A tryptophan, its broad indole ring carried on a strand, is the landmark of this site on a DUF3499 family protein from Actinomycetota. The binder is a nanobody, numbered sequentially along its chain rather than by an antibody scheme. All structures and binding outcomes here are computed predictions, not laboratory measurements.

Target: MAPNCYRCGKTASAWMAIDYQNRRVWLWDINITAPHEVLSALCRHHADHLAPPIKWTLFDRRNVTEMFQSDKESGAA

Starting nanobody: QVQLVETGGGLVQAGGSLRLSCAASGNISSILVDGWFRQAPGKQRELVAAIATSGRTSYADSVKGRFTISRDNTKGSVYLQMNSLKPEDTAVYYCAAWRVTESGTLSVYWGRGTQVTVSS

Predicted complex (target, then binder):
């Protein structure tokens, strides 16, 4: 079951994490299962419009894939 | 990389208590969420409790009010206090950690598991 966006309740497409020590915000595509109540999930809209706090860095790792090596089976994608 | 080792499992009578510990080694500052999962024979692995570095927690309905997850942020140790144990709590309990790897990937690491057996 796909998680819901913590901001609006729509289907999420991204995991978000906040690294306070290094002032970083991370985004990833949802490609692993995680406890959504404690790791924030965002829909595409809220992930696309995420604005980190001033002097923080956003690392948007969505759509980061290896070329064909991450898909051993061409028909599986 | 992070390595996780569970301790504290064992045999206990129904109504009793156990405290599970999960010791993390390696780069514990990269851990975002710690969790406890369990798997009974013939069943799927299920979330028992999770805690984020922010302190937010989540519990399976079947354990709410009986189990408490906590974390020592300086040691990177995670605990599961299990009270009022029932035979249906019998399972292998696994510690898990979600972290950001050095390459920037979100990954999960699992411990080997510790057996908890609750006798009636």
């Amino acid at each position: 079951m796909a998680p819901n966006c913590y901001r609006c309740g729509k289907t999420a497409s991204a995991w978000m994490a906040i690294d306070y020590q290094n002032r970083r915000v991370w985004l990833w595509d949802i490609n692993i299962t995680a406890p959504h109540e404690v790791l924030s999930a965002l829909c595409r809209h809220h992930a696309d419009h995420l604005a980190p706090p001033i002097k923080w860095t956003l690392f948007d790792r969505r759509n980061v894939t290896e070329m064909f090596q991450s898909d051993k089976e061409s028909g599986a994608a | 990389q992070v390595q996780l080792v569970e301790t504290g499992g064992g045999l206990v009578q129904a109504g009793g208590s156990l405290r599970l510990s999960c010791a993390a080694s390696g780069n514990i500052s990269s851990i975002l969420v710690d969790g406890w999962f369990r798997q009974a024979p013939g069943k799927q692995r299920e979330l028992v409790a999770a805690i984020a570095t922010s302190g937010r927690t989540s519990y399976a309905d079947s354990v709410k009010g009986r189990f408490t997850i906590s974390r020592d942020n300086t040691k990177g140790s995670v605990y599961l206090q299990m009270n009022s144990l029932k035979p249906e709590d019998t399972a292998v309990y696994y510690c898990a950690a979600w972290r950001v790897t050095e390459s920037g990937t979100l990954s999960v690491y699992w411990g080997r598991g510790t057996q908890v057996t609750v006798s009636s």

At the outset, the binder's CDR3 lies against that tryptophan, Trp28, and the nearby Trp26, while CDR1 and CDR2 cover a target loop containing Pro35 and Val38. Each variant is compared with the parent sequence, the best design up to that point. Edits are always in the binder.

## Variant 1

Problem: Suppose we introduce R56K and L106Y. What happens to binding?

Solution: Predicted binding falls sharply. In the parent sequence, Arg56 in CDR2 rests on target Val38, and Leu106 in CDR3 nestles among target Trp15, Trp28 and Ile32. The variant cannot be placed reliably, and either edit could be responsible.

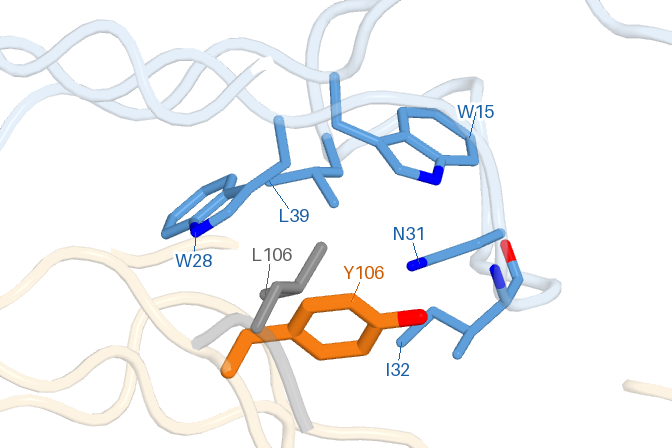
L106Y overlaid on the parent pose near target Trp15, Trp28 and Ile32, with the old side chain gray, the new orange and the target blue. Dashes in these pictures mark polar contacts in a single prediction; the text counts only contacts that most of the models share.

## Variant 2

Problem: Is binding increased, decreased or unchanged by L106I?

Solution: Greatly decreased, in the prediction, with no dependable pose. Isoleucine is as large and oily as leucine but branches nearer the backbone, so the patch around target Trp28 appears sensitive to shape.

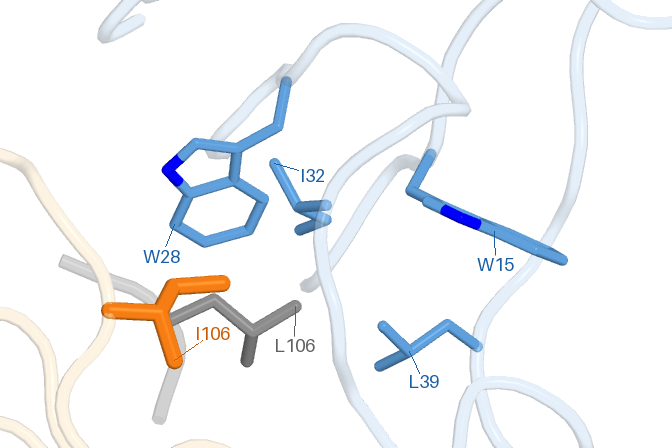
L106I beside target Trp15, Trp28 and Ile32.

## Variant 3

Problem: With A50S and G104T, is binding tightened or loosened?

Solution: Much loosened, by the look of the model, and the pose is uncertain. Ala50 in CDR2 meets target Pro35, and the backbone of Gly104 in CDR3 hydrogen-bonds to target Trp28. A hydroxyl may suit the proline poorly, or branched threonine may strain CDR3.

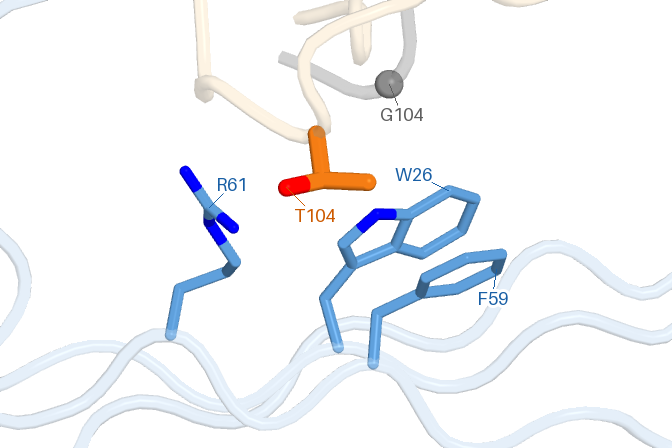
G104T near target Trp26, Phe59 and Arg61.

## Variant 4

Problem: Would R56Y with L106F make a stronger or weaker binder?

Solution: A far weaker one is predicted, without a clear pose. Rigid rings may fit poorly against target Val38 or among target Trp15, Trp28 and Ile32, but the pair cannot tell us which.

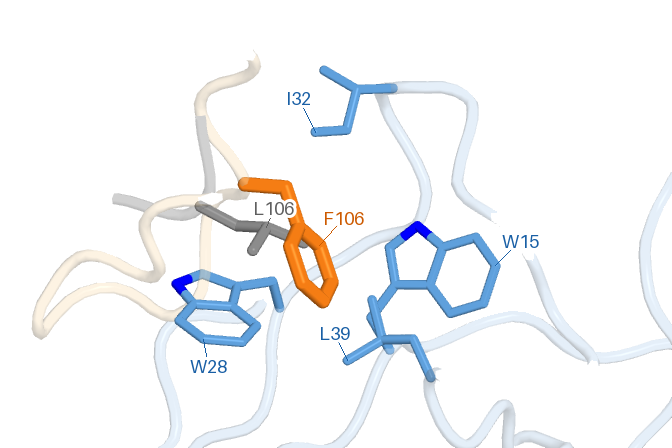
L106F overlaid on the parent pose near target Trp15, Trp28 and Ile32.

## Variant 5

Problem: Good or bad for binding: A50F with R56Y?

Solution: Bad, as modelled, and the placement is unreliable. These positions face target Pro35 and Val38, so adding rings at both may crowd that loop.

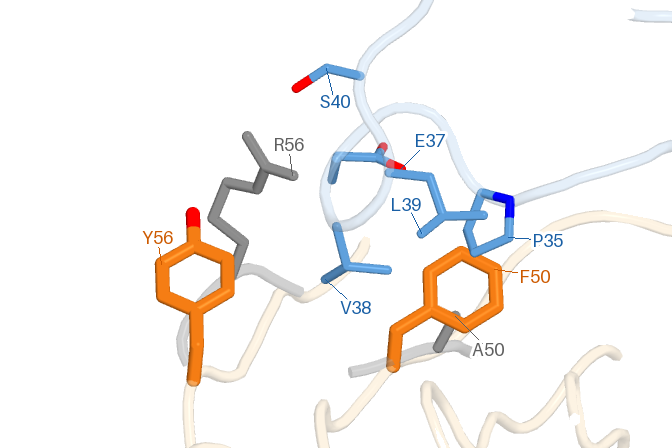
A50F and R56Y near target Pro35, Glu37 and Val38.

## Variant 6

Problem: Could S29L with L106M cost the binder some grip?

Solution: Yes, the predicted grip loosens, and no firm pose emerges. Ser29 in CDR1 only grazes target Gln21, whereas Leu106 is well embedded. Unbranched methionine may fill its place less well, though S29L could also contribute.

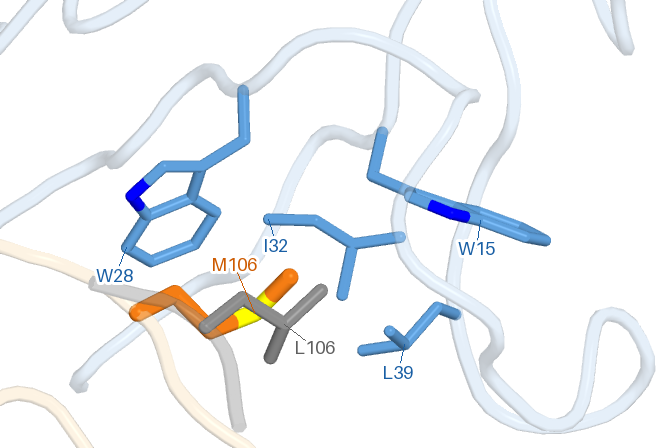
L106M beside target Trp15, Trp28 and Ile32.

## Variant 7

Problem: What happens to binding if we introduce R56L?

Solution: Predicted binding increases. Leucine keeps arginine's contact with target Val38, while the pose shifts and the binder's framework Leu47 leaves target Pro35. A nonpolar side chain plausibly suits valine better than a long, charged one. R56L joins the parent sequence.

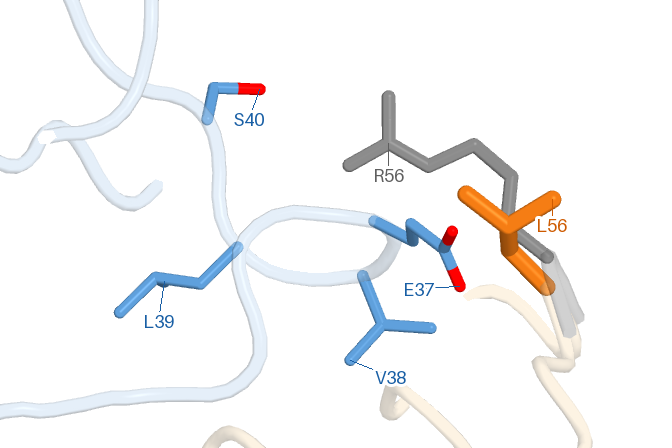
R56L beside target Glu37, Val38 and Leu39.

## Variant 8

Problem: Classify the effect of A52M on binding: increased, decreased or unchanged?

Solution: Decreased by a wide margin, in the model, with the pose left in doubt. Ala52 in CDR2 already touches target Val38, so there is probably no room for methionine.

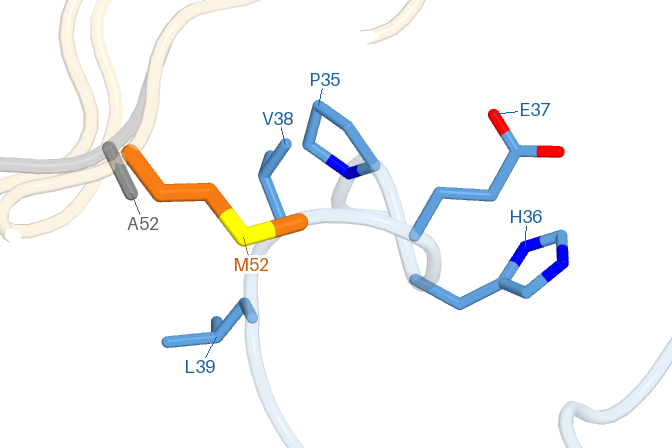
A52M overlaid on the parent pose near target Pro35, Val38 and Leu39.

## Variant 9

Problem: Do L32T and T105D tighten or loosen binding?

Solution: They loosen it, judging by the prediction. Leu32 in CDR1 lies against target Ala17 and Trp28, but threonine holds no lasting contact. In CDR3, Thr105 only brushes target Trp28 and Glu66, while aspartate forms a salt bridge with target Arg61.

The pose shifts: binder Ser30 and Ile31 reach target Asp19, and Ile31 also meets Ala17, but binder Val33 and Leu56 lose target Pro35 and Val38, respectively. The gains apparently do not repay the lost hydrophobic packing.

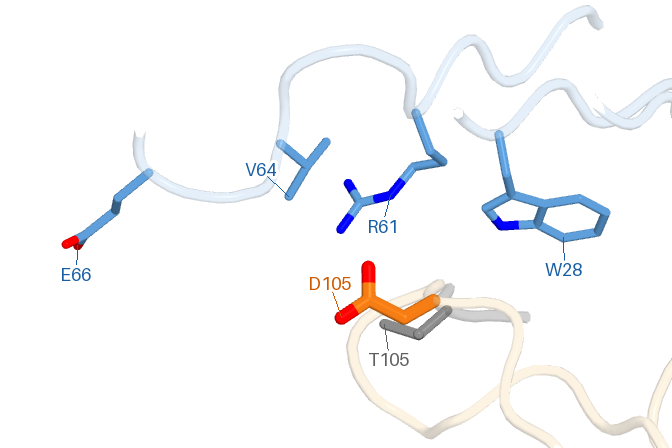
T105D near target Trp28, Arg61 and Glu66.

## Variant 10

Problem: If L56D were made, would you call the binder stronger or weaker?

Solution: Weaker, by prediction. Aspartate gives up leucine's contact with target Val38, and binder Ser58 loses a hydrogen bond to target Glu37. A short acid is likely a poor match for a valine flanked by glutamate.

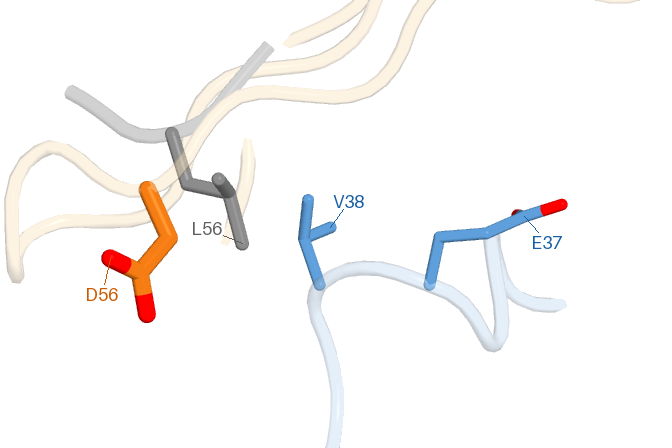
L56D near target Glu37 and Val38.

## Variant 11

Problem: Is L106F on its own good or bad for binding?

Solution: Very bad, the model suggests, and it finds no trustworthy pose. Target Trp15 and Trp28 might seem to invite another aromatic ring, but the space they form with Ile32 appears to fit leucine better.

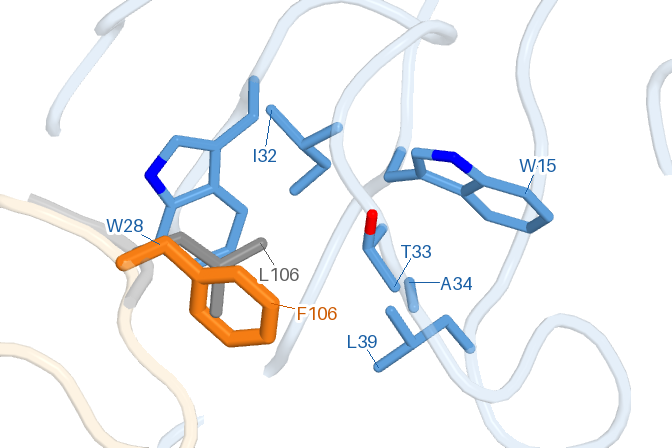
L106F beside target Trp15, Trp28 and Ile32.

## Variant 12

Problem: Could G104N with Y109S loosen the binder's hold?

Solution: No, the predicted hold tightens. Asn104 retains glycine's backbone hydrogen bond to target Trp28, adds one to Trp26, and leans against Trp26, Phe59 and Arg61. Position 109 in CDR3 has no persistent target contact before or after. The new amide is the likelier explanation, though neither edit is tested alone. Both enter the parent sequence.

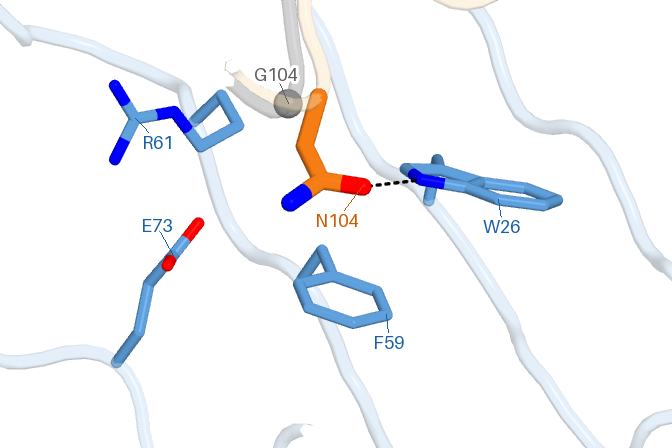
G104N beside target Trp26, Phe59 and Arg61.

## Variant 13

Problem: Suppose we make S103F and L106A. How does binding respond?

Solution: Predicted binding drops steeply, and the pose becomes uncertain. Ser103 in CDR3 only skims target Arg61 and Glu73. Alanine removes most of the side chain that meets target Trp15, Trp28 and Ile32, a plausible cause that this pair does not isolate.

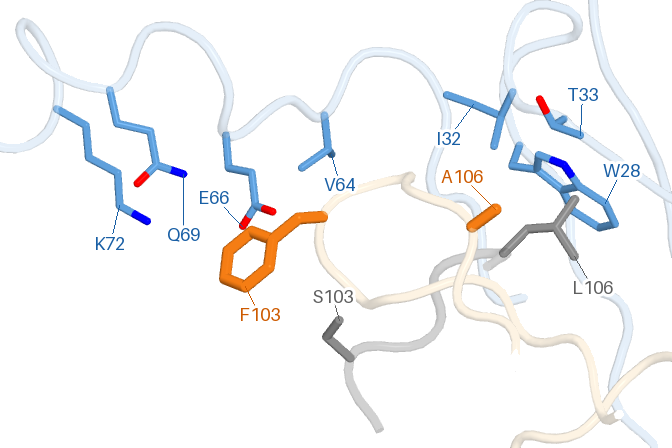
L106A and S103F near target Trp28, Ile32, Val64 and Glu66.

## Variant 14

Problem: Does L106S increase binding, decrease it or leave it unchanged?

Solution: A large decrease is computed, with no settled pose. Small, polar serine presumably leaves the oily surfaces of target Trp15, Trp28 and Ile32 uncovered.

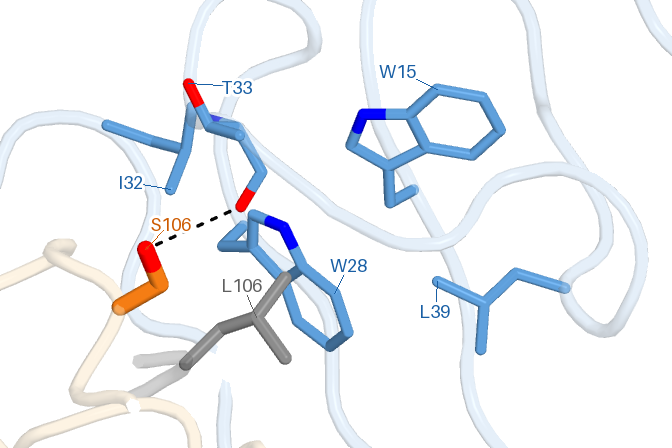
L106S near target Trp15, Trp28 and Ile32.

## Variant 15

Problem: With S107Y, is binding tightened or loosened?

Solution: Greatly loosened, going by the model, which cannot place the binder securely. Ser107 in CDR3 has only a glancing contact with target Ile32, too little to explain the result.

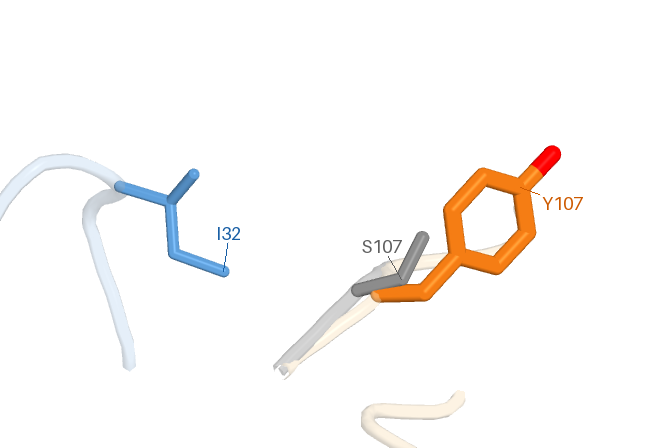
S107Y overlaid on the parent pose near target Ile32.

## Variant 16

Problem: Would L106F with S107V give a stronger or weaker binder?

Solution: Much weaker, as predicted here, with an unreliable pose. L106F alone already upsets the modelled fit around target Trp28, and valine beside target Ile32 does not rescue it.

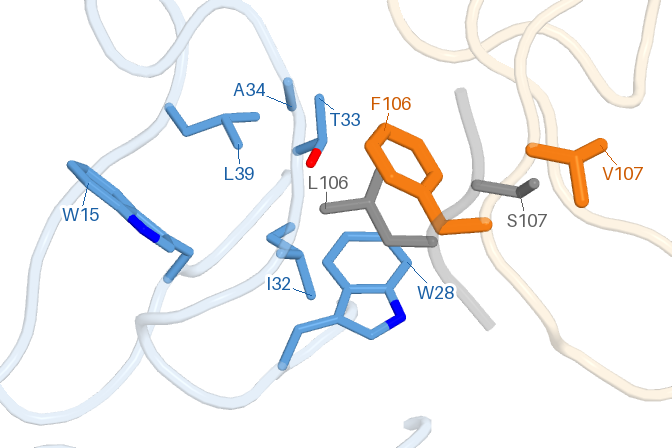
L106F and S107V near target Trp15, Trp28 and Ile32.

## Variant 17

Problem: Good or bad for binding: V100P?

Solution: Good, in the prediction. Val100 in CDR3 touches target Trp26 and Trp28, while proline keeps only Trp26. As the pose shifts, binder Leu32 trades target Ala17 for Trp26, and binder Ala50 trades target Pro35 for Val38. The backbone of binder Ser29 gains a hydrogen bond to target Arg24, while binder Ser58 loses its bond to target Glu37.

Proline often sits well against an indole ring, and it may also stiffen CDR3 in a useful shape. V100P joins the parent sequence.

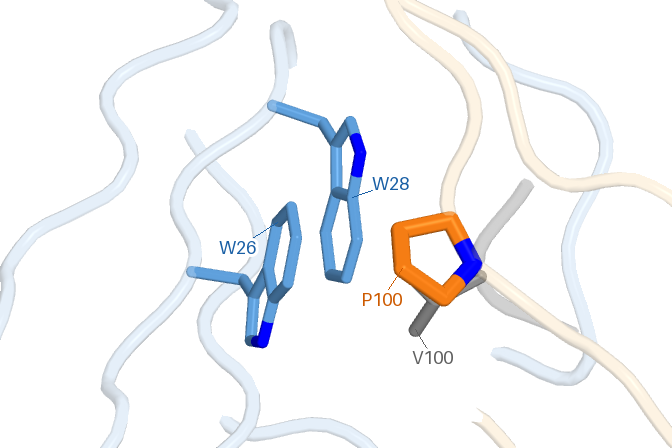
V100P beside target Trp26 and Trp28.

## Variant 18

Problem: Could V33I with S103F cost the binder some grip?

Solution: No, the modelled grip tightens. In CDR1, Ile33 keeps valine's contacts with target Pro35 and Val38 and extends to Leu39. Ser103 only grazes target Trp28, Arg61 and Val64, whereas phenylalanine lies along Val64, Thr65 and Glu66.

Binder Asn104 gains hydrogen bonds with target Asn31 and the Val64 backbone. Binder Trp98 picks up target Ala34 as Leu106 releases it, and binder Glu102 loses a salt bridge with target Arg61. Broader nonpolar contact probably helps, though the edits' shares are unknown. Both enter the parent sequence.

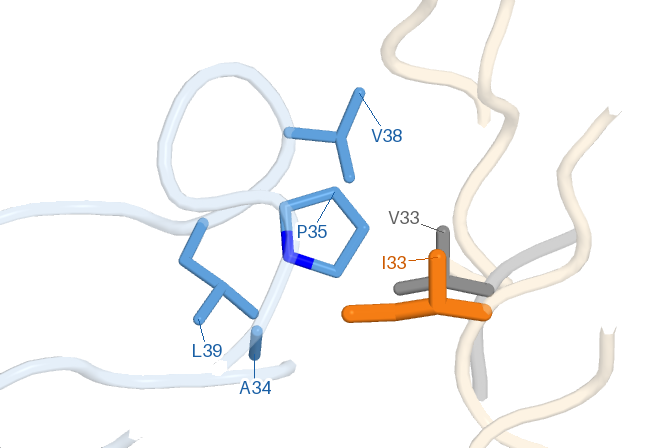
V33I beside target Pro35, Val38 and Leu39.

## Variant 19

Problem: What happens to binding on introducing S29R and I33S?

Solution: Predicted binding falls a long way, and the pose is doubtful. Ser29 sits lightly by target Asp19, Asn22 and Arg24, while Ile33 covers target Pro35, Val38 and Leu39. Serine probably cannot replace that packing, though the added arginine may also interfere.

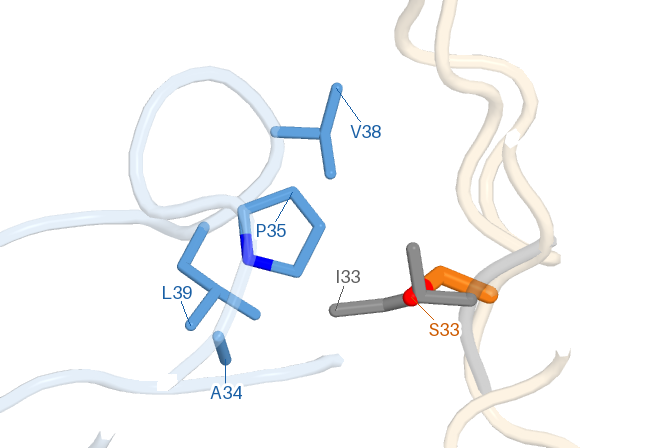
I33S overlaid on the parent pose near target Pro35, Val38 and Leu39.

## What the target favors

The best design is variant 18, carrying V33I, R56L, V100P, S103F, G104N and Y109S. Its interface is confidently modelled, and it is predicted to bind far better than the starting nanobody.

Final sequence: QVQLVETGGGLVQAGGSLRLSCAASGNISSILIDGWFRQAPGKQRELVAAIATSGLTSYADSVKGRFTISRDNTKGSVYLQMNSLKPEDTAVYYCAAWRPTEFNTLSVSWGRGTQVTVSS

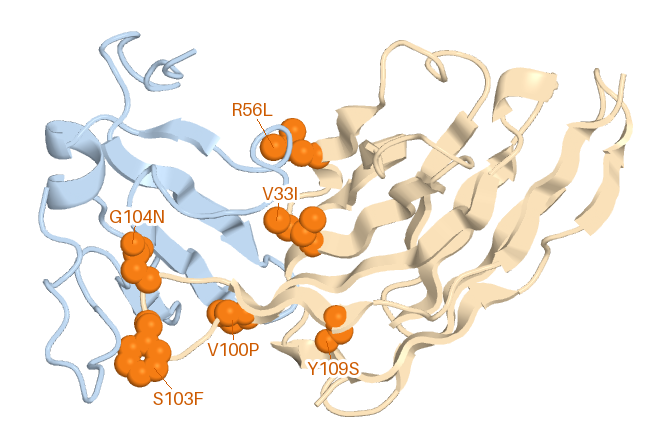
The final complex, with the target pale blue, the binder pale orange and side chains that differ from the start as orange spheres.

The predictions favor close nonpolar packing around target Trp26, Trp28 and Ile32, supplied by binder Leu32, Pro100 and Leu106. Position 106 looks especially particular: every variant that replaces its leucine fares worse.

On the target loop from Ala34 to Leu39, they favor Ile33, Leu56 and the unaltered Trp98, with small alanines at binder positions 50 and 52. At the edge, the preferred design lays Phe103 along target Val64 to Glu66, and its Asn104 hydrogen-bonds with target Asp29, Asn31 and Val64. Binder Thr53 and Ser54 bond to the backbone of target Ile18.

The modelled results argue against bulk at position 52, tyrosine at 107, an acid at 56, and exchanging the hydrophobic side chains at 32, 33 or 106 for small polar ones, although the evidence at 32 and 33 comes from paired edits.